Client: A proline sits on a loop between helices in my target, a CARD domain-containing protein from Aldrovandia affinis. What suits a nanobody at that site?

Target: MAAMGDPEEKASTHSYMVDGKHFVDQNQVQLKERVKLVKPILDRLLEKDILVPEMYDTIEVEKTSYNQMRCLLHKVIFPGSNKVKDEFCRILEEKESNLMRELRGLKYNQVSLQESAESGETPGARKLGME

Starting nanobody: QVKLQESGGGLVQPGESLTLSCAVSVRDFFFLILGWYRQAPGKQREMVASILNVYSIDYLDSVKGRFTVSRDNTKNTVKLQMNSLKPEDTAIYYCNARDYGFDGTVDYWGQGTQVTVSS

This is the structural model for those sequences.
């Protein structure tokens, strides 16, 4: 079974790539400034063995969410593989869902089928003008 | 300052094994990306293996399946198990620790240990 029979697996592998860069690498400032639920994120990263307890403790003692996220990103996530970055994004979707919806919308038009399905409410029937 | 001390090099026959070890004197060892590089005479230094965590391990293609890198965060050591050694593995092997800092990346290097595989 060659890989060419699995287009969904391939697309899933690249779901966080944006314009040739990983979403995490493209949104460094927004993540540092706006992620607030850092401890729940660290708990999940520890559960997944992406952090060891010493990393967790060192990050947790930083005095602000900004400094906690800065340490996490620069010491663990940016040096990590795309698998690490993908897992981090999945945790962000869970713990910072509103932020992630906003940032992914700002990178892509939320109307992904930007034809008629998004322009409206619908003249809805019209979206069937189809092809 | 970070100090790296390699050990375990030597002369072996083809097909034999060696274990290289590197002790790293540093406060925050667990954040370092640790690696082994090698340089054969007349060649550029090349990465052999690197490790941050279980999800971030890389190998030079020619050593995959023969070499295994590991780290011990309790002892502040990184090891390279080298199995099925070949004459083309002959080189000086260097321990590396890489710190991804906020203002750039810093590499720390050991002095190297010679591995010679008889031809």
């Amino acid at each position: 079974m060659a890989a060419m029979g699995d287009p969904e697996e391939k697309a899933s592998t690249h779901s966080y790539m944006v314009d040739g860069k990983h979403f995490v690498d493209q949104n460094q400032v927004q993540l540092k400034e706006r992620v607030k639920l850092v401890k729940p994120i660290l708990d999940r990263l520890l559960e997944k063995d992406i952090l060891v307890p010493e990393m967790y403790d060192t990050i947790e003692v930083e005095k602000t969410s900004y400094n906690q996220m800065r340490c996490l990103l620069h010491k663990v996530i940016f040096p990590g593989s795309n698998k690490v970055k993908d897992e981090f994004c999945r945790i962000l979707e869970e713990k910072e869902s509103n932020l992630m919806r906003e940032l992914r919308g700002l990178k892509y038009n939320q109307v992904s089928l930007q034809e008629s399905a998004e322009s409206g409410e619908t003249p809805g029937a019209r979206k069937l003008g189809m092809e | 300052q970070v100090k790296l001390q390699e050990s375990g090099g030597g002369l072996v026959q083809p097909g034999e094994s060696l274990t290289l070890s590197c002790a790293v004197s540093v406060r925050d060892f667990f954040f370092l990306i640790l690696g082994w590089y090698r340089q054969a005479p007349g060649k550029q230094r090349e990465m052999v293996a690197s490790i941050l965590n279980v999800y971030s391990i890389d190998y030079l293609d020619s050593v995959k399946g023969r070499f295994t890198v590991s780290r011990d965060n309790t002892k502040n050591t990184v090891k390279l198990q080298m199995n099925s050694l070949k004459p083309e593995d002959t080189a000086i092997y260097y321990c590396n620790a890489r710190d991804y800092g906020f203002d750039g990346t810093v590499d720390y290097w050991g002095q190297g240990t010679q591995v010679t595989v008889s031809s």

Consultant: Every structure and binding effect I describe is a computational prediction, not a measurement. Swaps are made in the parent sequence, the best nanobody so far, numbered sequentially rather than by an antibody scheme.

Client: Binder Phe31, in CDR1, rests against target Met55, Thr58, Ile59, Lys75 and Val76. Could F31N give a tighter hold?

Consultant: No, the predicted hold is far looser, so the parent stays. The mutant has no reliable docked position. A small polar amide probably cannot replace a ring on this largely hydrophobic patch.

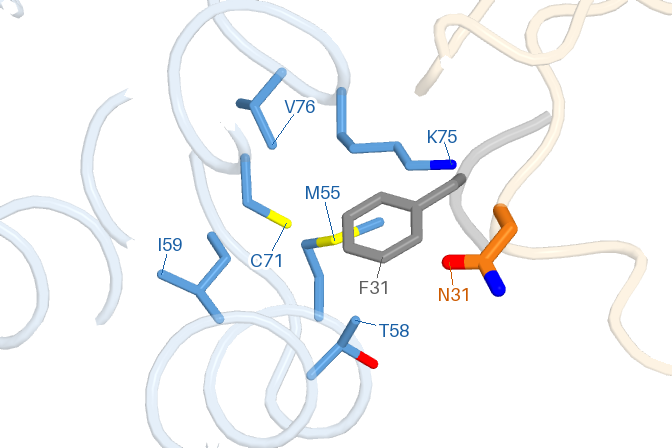
F31N, old side chain gray and new orange, with target Met55, Thr58, Lys75 and Val76 in blue. Dashes in these pictures mark polar contacts in a single prediction; only those that persist from model to model count as bonds in the text.

Client: Binder Ile33 and Tyr100 touch target Pro79, while binder Asp99 forms a salt bridge with target Lys75. Do I33Y, D99E and Y100N strengthen or weaken the complex?

Consultant: They weaken it in the prediction and are dropped. Tyr33 hydrogen-bonds to the target backbone at Pro79 and Gly80, and Asn100 still meets the proline. However, Glu99 loses the salt bridge and binder Tyr55 loses its hydrogen bonds, which may outweigh the gain.

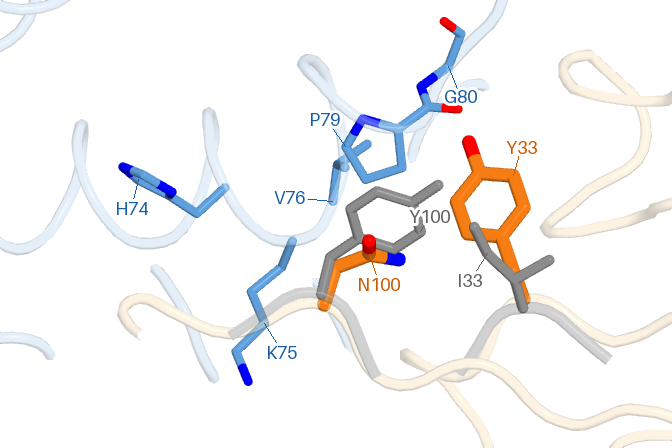
I33Y and Y100N, with target Lys75, Pro79 and Gly80.

Client: Binder Phe30 touches target Glu54 and Met55, Asn53 bonds to target Ile50's backbone, and Phe102 covers target Arg70, Cys71 and His74. Is binding preserved with F30N, N53Y and F102E?

Consultant: No, predicted binding is greatly reduced, and the parent stands. No convincing complex emerges, so contacts cannot tell us which swap is responsible.

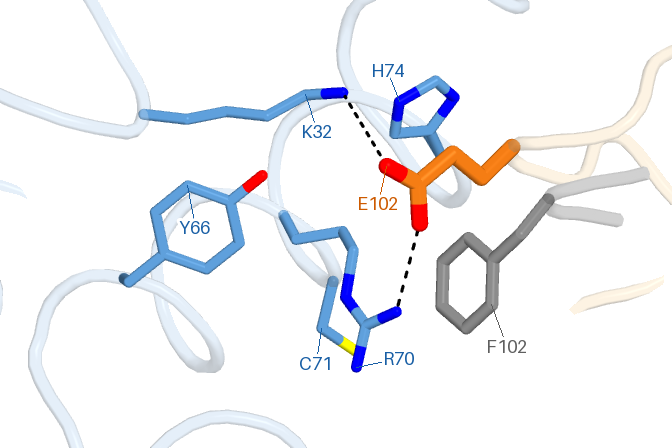
F102E, with target Arg70, Cys71 and His74.

Client: In CDR2, Tyr55 lies against target Ile50, Lys83 and Val84 and bonds to target Lys48's backbone. After Y55L, how well does the nanobody bind?

Consultant: Better than before, by prediction, so Leu55 enters the parent sequence. It gives up the Lys48 bond but keeps the packing and its backbone bond to target Ser81. A compact hydrophobic side chain seems sufficient, though the contacts don't explain the gain.

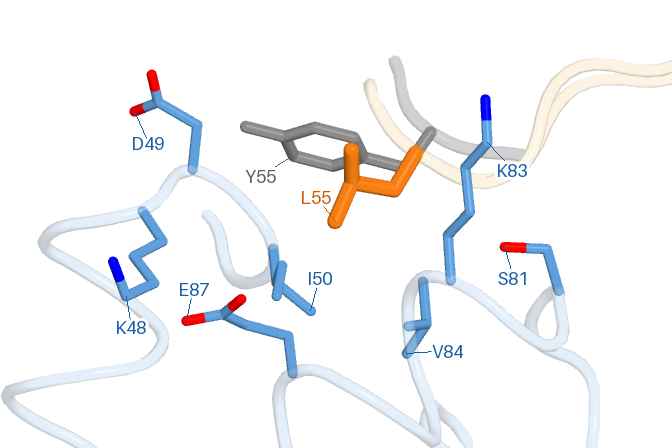
Y55L, with target Lys48, Ile50, Lys83 and Val84.

Client: Consider D99Q, Y100D and F102Q, where CDR3 pairs with target Lys75 and touches target Pro79, Arg70, Cys71 and His74. Do they raise, lower or preserve binding?

Consultant: They lower computed binding sharply and are discarded. Gln99 has no lasting contact, Asp100 only grazes target His74 and Pro79, and Gln102 hydrogen-bonds to that histidine. Losing a charge pair and both rings together probably costs too much.

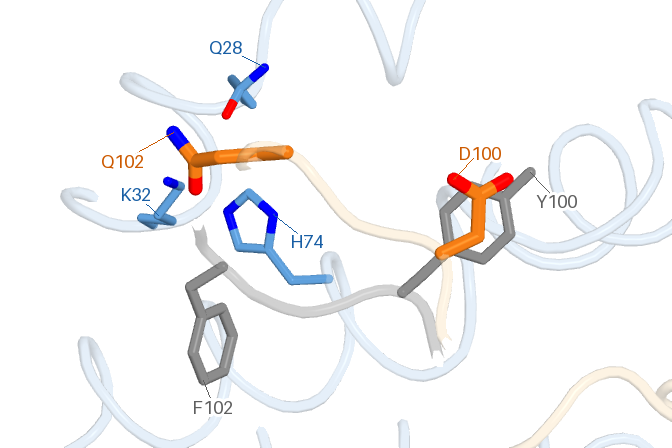
F102Q and Y100D, the old binder overlaid on the new pose, with target Gln28, Lys32 and His74.

Client: Binder Asn53 touches target Ile50 and bonds to its backbone. Could N53M tighten the hold?

Consultant: No, the modelled hold is looser, so asparagine stays. Methionine reaches target Met55, but the hydrogen bond disappears and binder Leu55 leaves target Lys83. This position likely needs a polar group to meet the backbone.

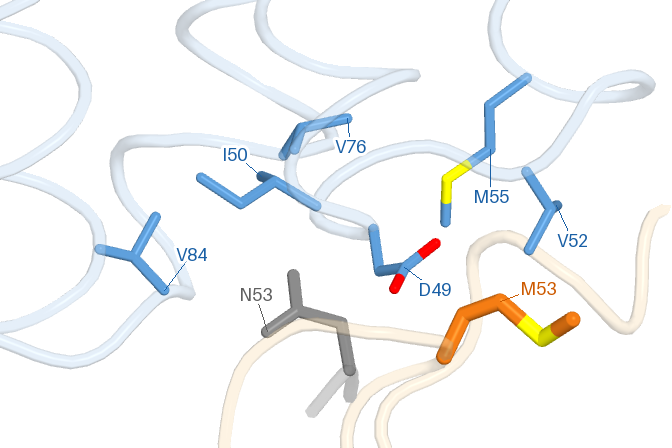
N53M, with target Ile50 and Met55.

Client: Binder Phe31 sits on the target's Met55 patch, Leu55 on its Ile50 patch, and Asp58 has no stable target contact. Do F31L, L55A and D58E strengthen or weaken the complex?

Consultant: They are predicted to weaken it greatly, and none is kept. The mutant finds no dependable binding mode, perhaps because two hydrophobic contacts shrink at once.

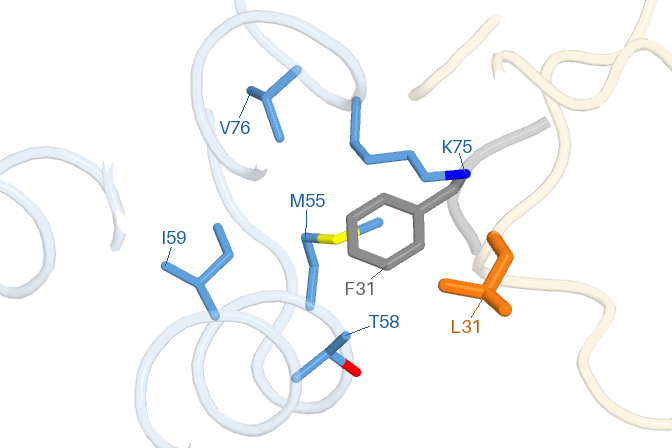
F31L, with target Met55, Thr58 and Val76.

Client: Binder Ser56 bonds to target Ser81's backbone. Is binding preserved when S56T accompanies F31L and L55A at those same patches?

Consultant: No, expected binding is much reduced, leaving the parent unchanged. Leu31 retains only target Met55, Ala55 only target Ile50, and Thr56 merely brushes the surface. Binder Leu52 also leaves target Pro79. The smaller side chains at 31 and 55 probably leave their patches underfilled.

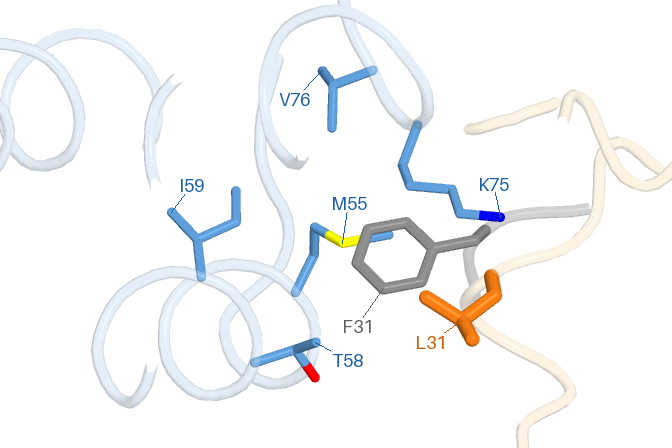
F31L, with target Met55, Ile59, Lys75 and Val76.

Client: Binder Leu52 and Tyr100 both touch target Pro79, and Ser56 has that backbone bond. After L52F, S56T and Y100W, how well does it bind?

Consultant: Far better in the prediction, and all three carry forward. Phe52 spans target Met55, Val76 and Pro79, while Trp100 covers target Phe78 and Pro79. Thr56 keeps the bond and nestles against target Gly80 and Ser81. Aromatic faces suit proline rings, and fuller coverage of this loop plausibly helps, but no single swap can take credit.

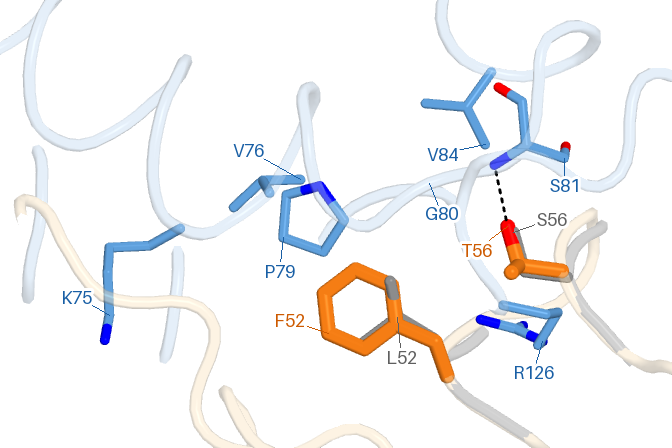
L52F and S56T, the old binder overlaid on the new pose, with target Val76, Pro79 and Ser81.

Client: Consider F31L, I33K and V54R. Binder Phe31 occupies its usual patch, Ile33 touches target Pro79, and Val54 touches target Asp49. Does binding rise, fall or hold?

Consultant: Predicted binding falls, so the parent remains. Lys33 and Arg54 bond to the target backbone at Pro79 and Lys48, respectively. But Leu31 reaches only target Met55, which binder Phe52 no longer touches. The lost packing probably outweighs the new bonds.

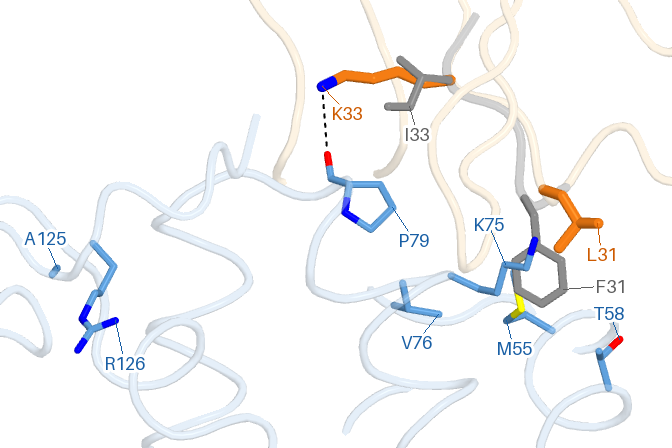
F31L and I33K, with target Met55, Val76 and Pro79.

Client: Binder Ile33 and Val54 still meet target Pro79 and Asp49, while Arg98 in CDR3 has no regular target partner. Could I33K, V54R and R98E give a tighter hold?

Consultant: Yes, the computed hold is tighter, and this becomes the parent sequence. Lys33 and Arg54 make the same backbone bonds, binder Phe102 picks up target Cys71, and Glu98 has no lasting contact. Long, flexible donors may suit these backbone carbonyls. The comparison suggests F31L hurt the previous mutant, although R98E also differs.

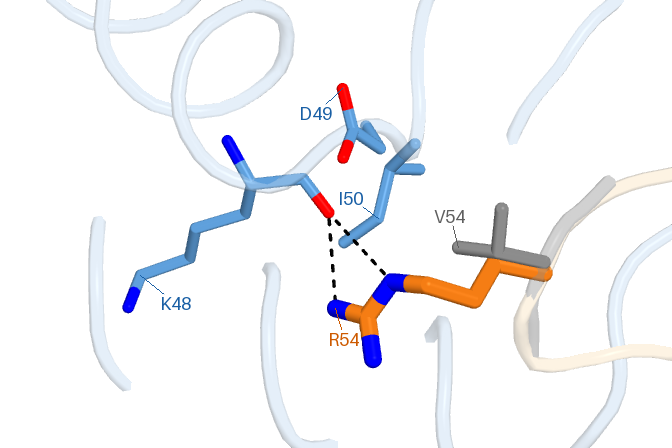
V54R, with target Lys48, Asp49 and Ile50.

Client: Binder Phe31 contacts the target's Met55 patch, Thr56 bonds to target Ser81, and Asp99 pairs with target Lys75. Do F31Y, T56M and D99P strengthen or weaken the complex?

Consultant: They weaken the modelled complex severely and are rejected. With no trustworthy pose, the cause is uncertain. A buried hydroxyl, lost polar partners or a proline-constrained CDR3 could each contribute.

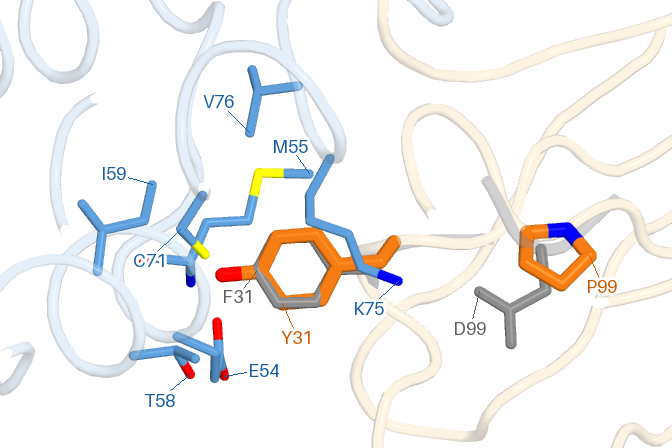
F31Y and D99P, the mutant overlaid on the parent's pose, with target Met55, Thr58 and Lys75.

Client: Binder Leu55 lies against target Ile50, Lys83 and Val84. Is binding preserved in the L55Y reversal?

Consultant: Yes, predicted binding is essentially preserved, and leucine stays. Tyr55 keeps the packing and regains target Lys48's backbone, while binder Arg54 trades that backbone for a salt bridge with target Asp49. Leucine's earlier advantage apparently depends on its neighbours.

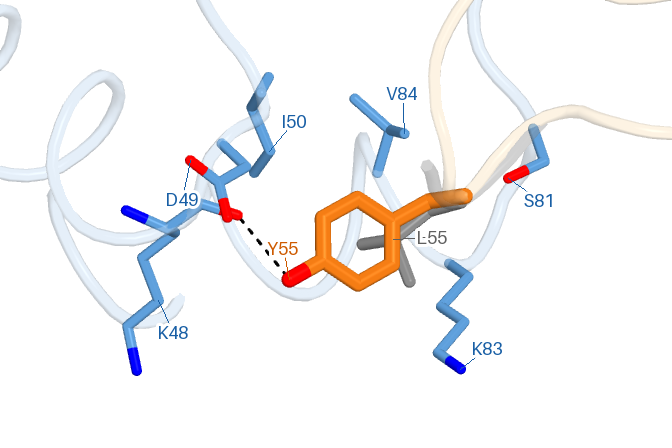
L55Y, with target Lys48, Asp49, Ile50 and Val84.

Client: Binder Lys33 bonds to target Pro79, Phe52 spans target Met55, Val76 and Pro79, and Leu55 fills the target's Ile50 patch. After K33A, F52L and L55I, how well does it bind?

Consultant: Far less well, by prediction, so the parent is retained. Ala33 loses contact, Leu52 keeps only the proline, and Ile55 loses target Lys83 and Ser81. Binder Arg54 and Thr56 also lose their bonds to the target backbone, suggesting that CDR2 sits less snugly overall.

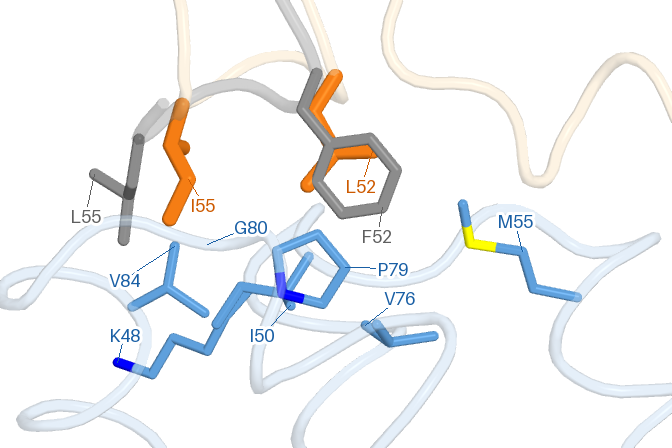
L55I and F52L, with target Ile50, Met55, Pro79 and Val84.

Client: Consider F52L, R54Y and F102E. Binder Phe52 has those same partners, Arg54 bonds to target Lys48, and Phe102 covers target Arg70, Cys71 and His74. Do they raise, lower or preserve binding?

Consultant: They preserve predicted binding without displacing the parent. Leu52 touches only target Pro79, while Tyr54 keeps the backbone bond and meets target Asp49. Glu102 forms salt bridges with target Lys32 and Arg70, and binder Phe31 adds target Ile59 and Cys71. These gains may offset the lost packing.

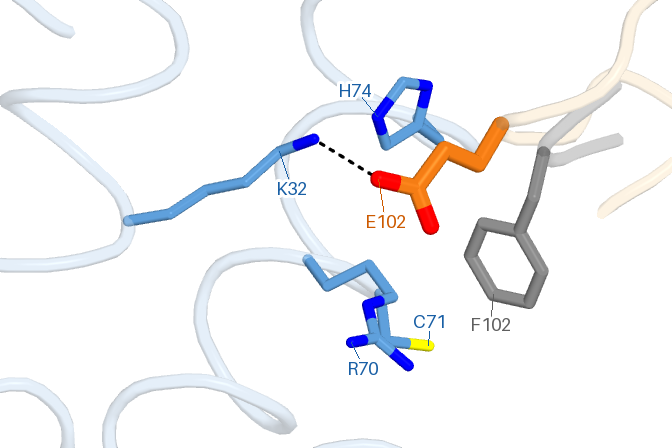
F102E, with target Lys32, Arg70 and His74.

Client: Which design comes out best?

Consultant: The one carrying I33K, L52F, V54R, Y55L, S56T, R98E and Y100W. It has a confidently modelled interface and is predicted to bind far better than the start.

Final nanobody: QVKLQESGGGLVQPGESLTLSCAVSVRDFFFLKLGWYRQAPGKQREMVASIFNRLTIDYLDSVKGRFTVSRDNTKNTVKLQMNSLKPEDTAIYYCNAEDWGFDGTVDYWGQGTQVTVSS

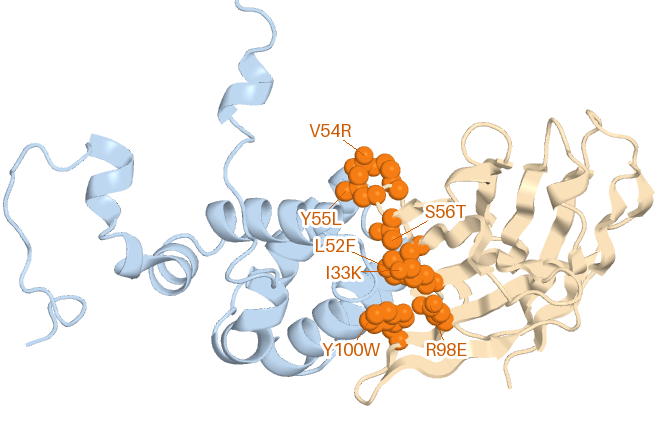
The final complex, target pale blue and binder pale orange, with side chains that differ from the start as orange spheres.

Client: What does this target want from a binder?

Consultant: The predictions favor hydrophobic packing edged with bonds to the target's backbone. Binder Phe31 fills the patch formed by target Met55, Thr58, Lys75 and Val76, with binder Phe30 alongside. Binder Phe52 and Trp100 flank target Pro79, and leucine or tyrosine at binder position 55 covers target Ile50, Lys83 and Val84.

Around that core, they favor hydrogen-bond donors at binder positions 33, 53, 54 and 56, and Asp99 opposite target Lys75. Binder position 102 takes phenylalanine or, in one combination, glutamate facing the target's basic residues.

Avoid methionine at binder position 53, and avoid replacing Phe31, since every mutant lacking it has weaker predicted binding. Be wary too of alanine at 55 and of replacing Asp99, though those swaps appear only alongside others.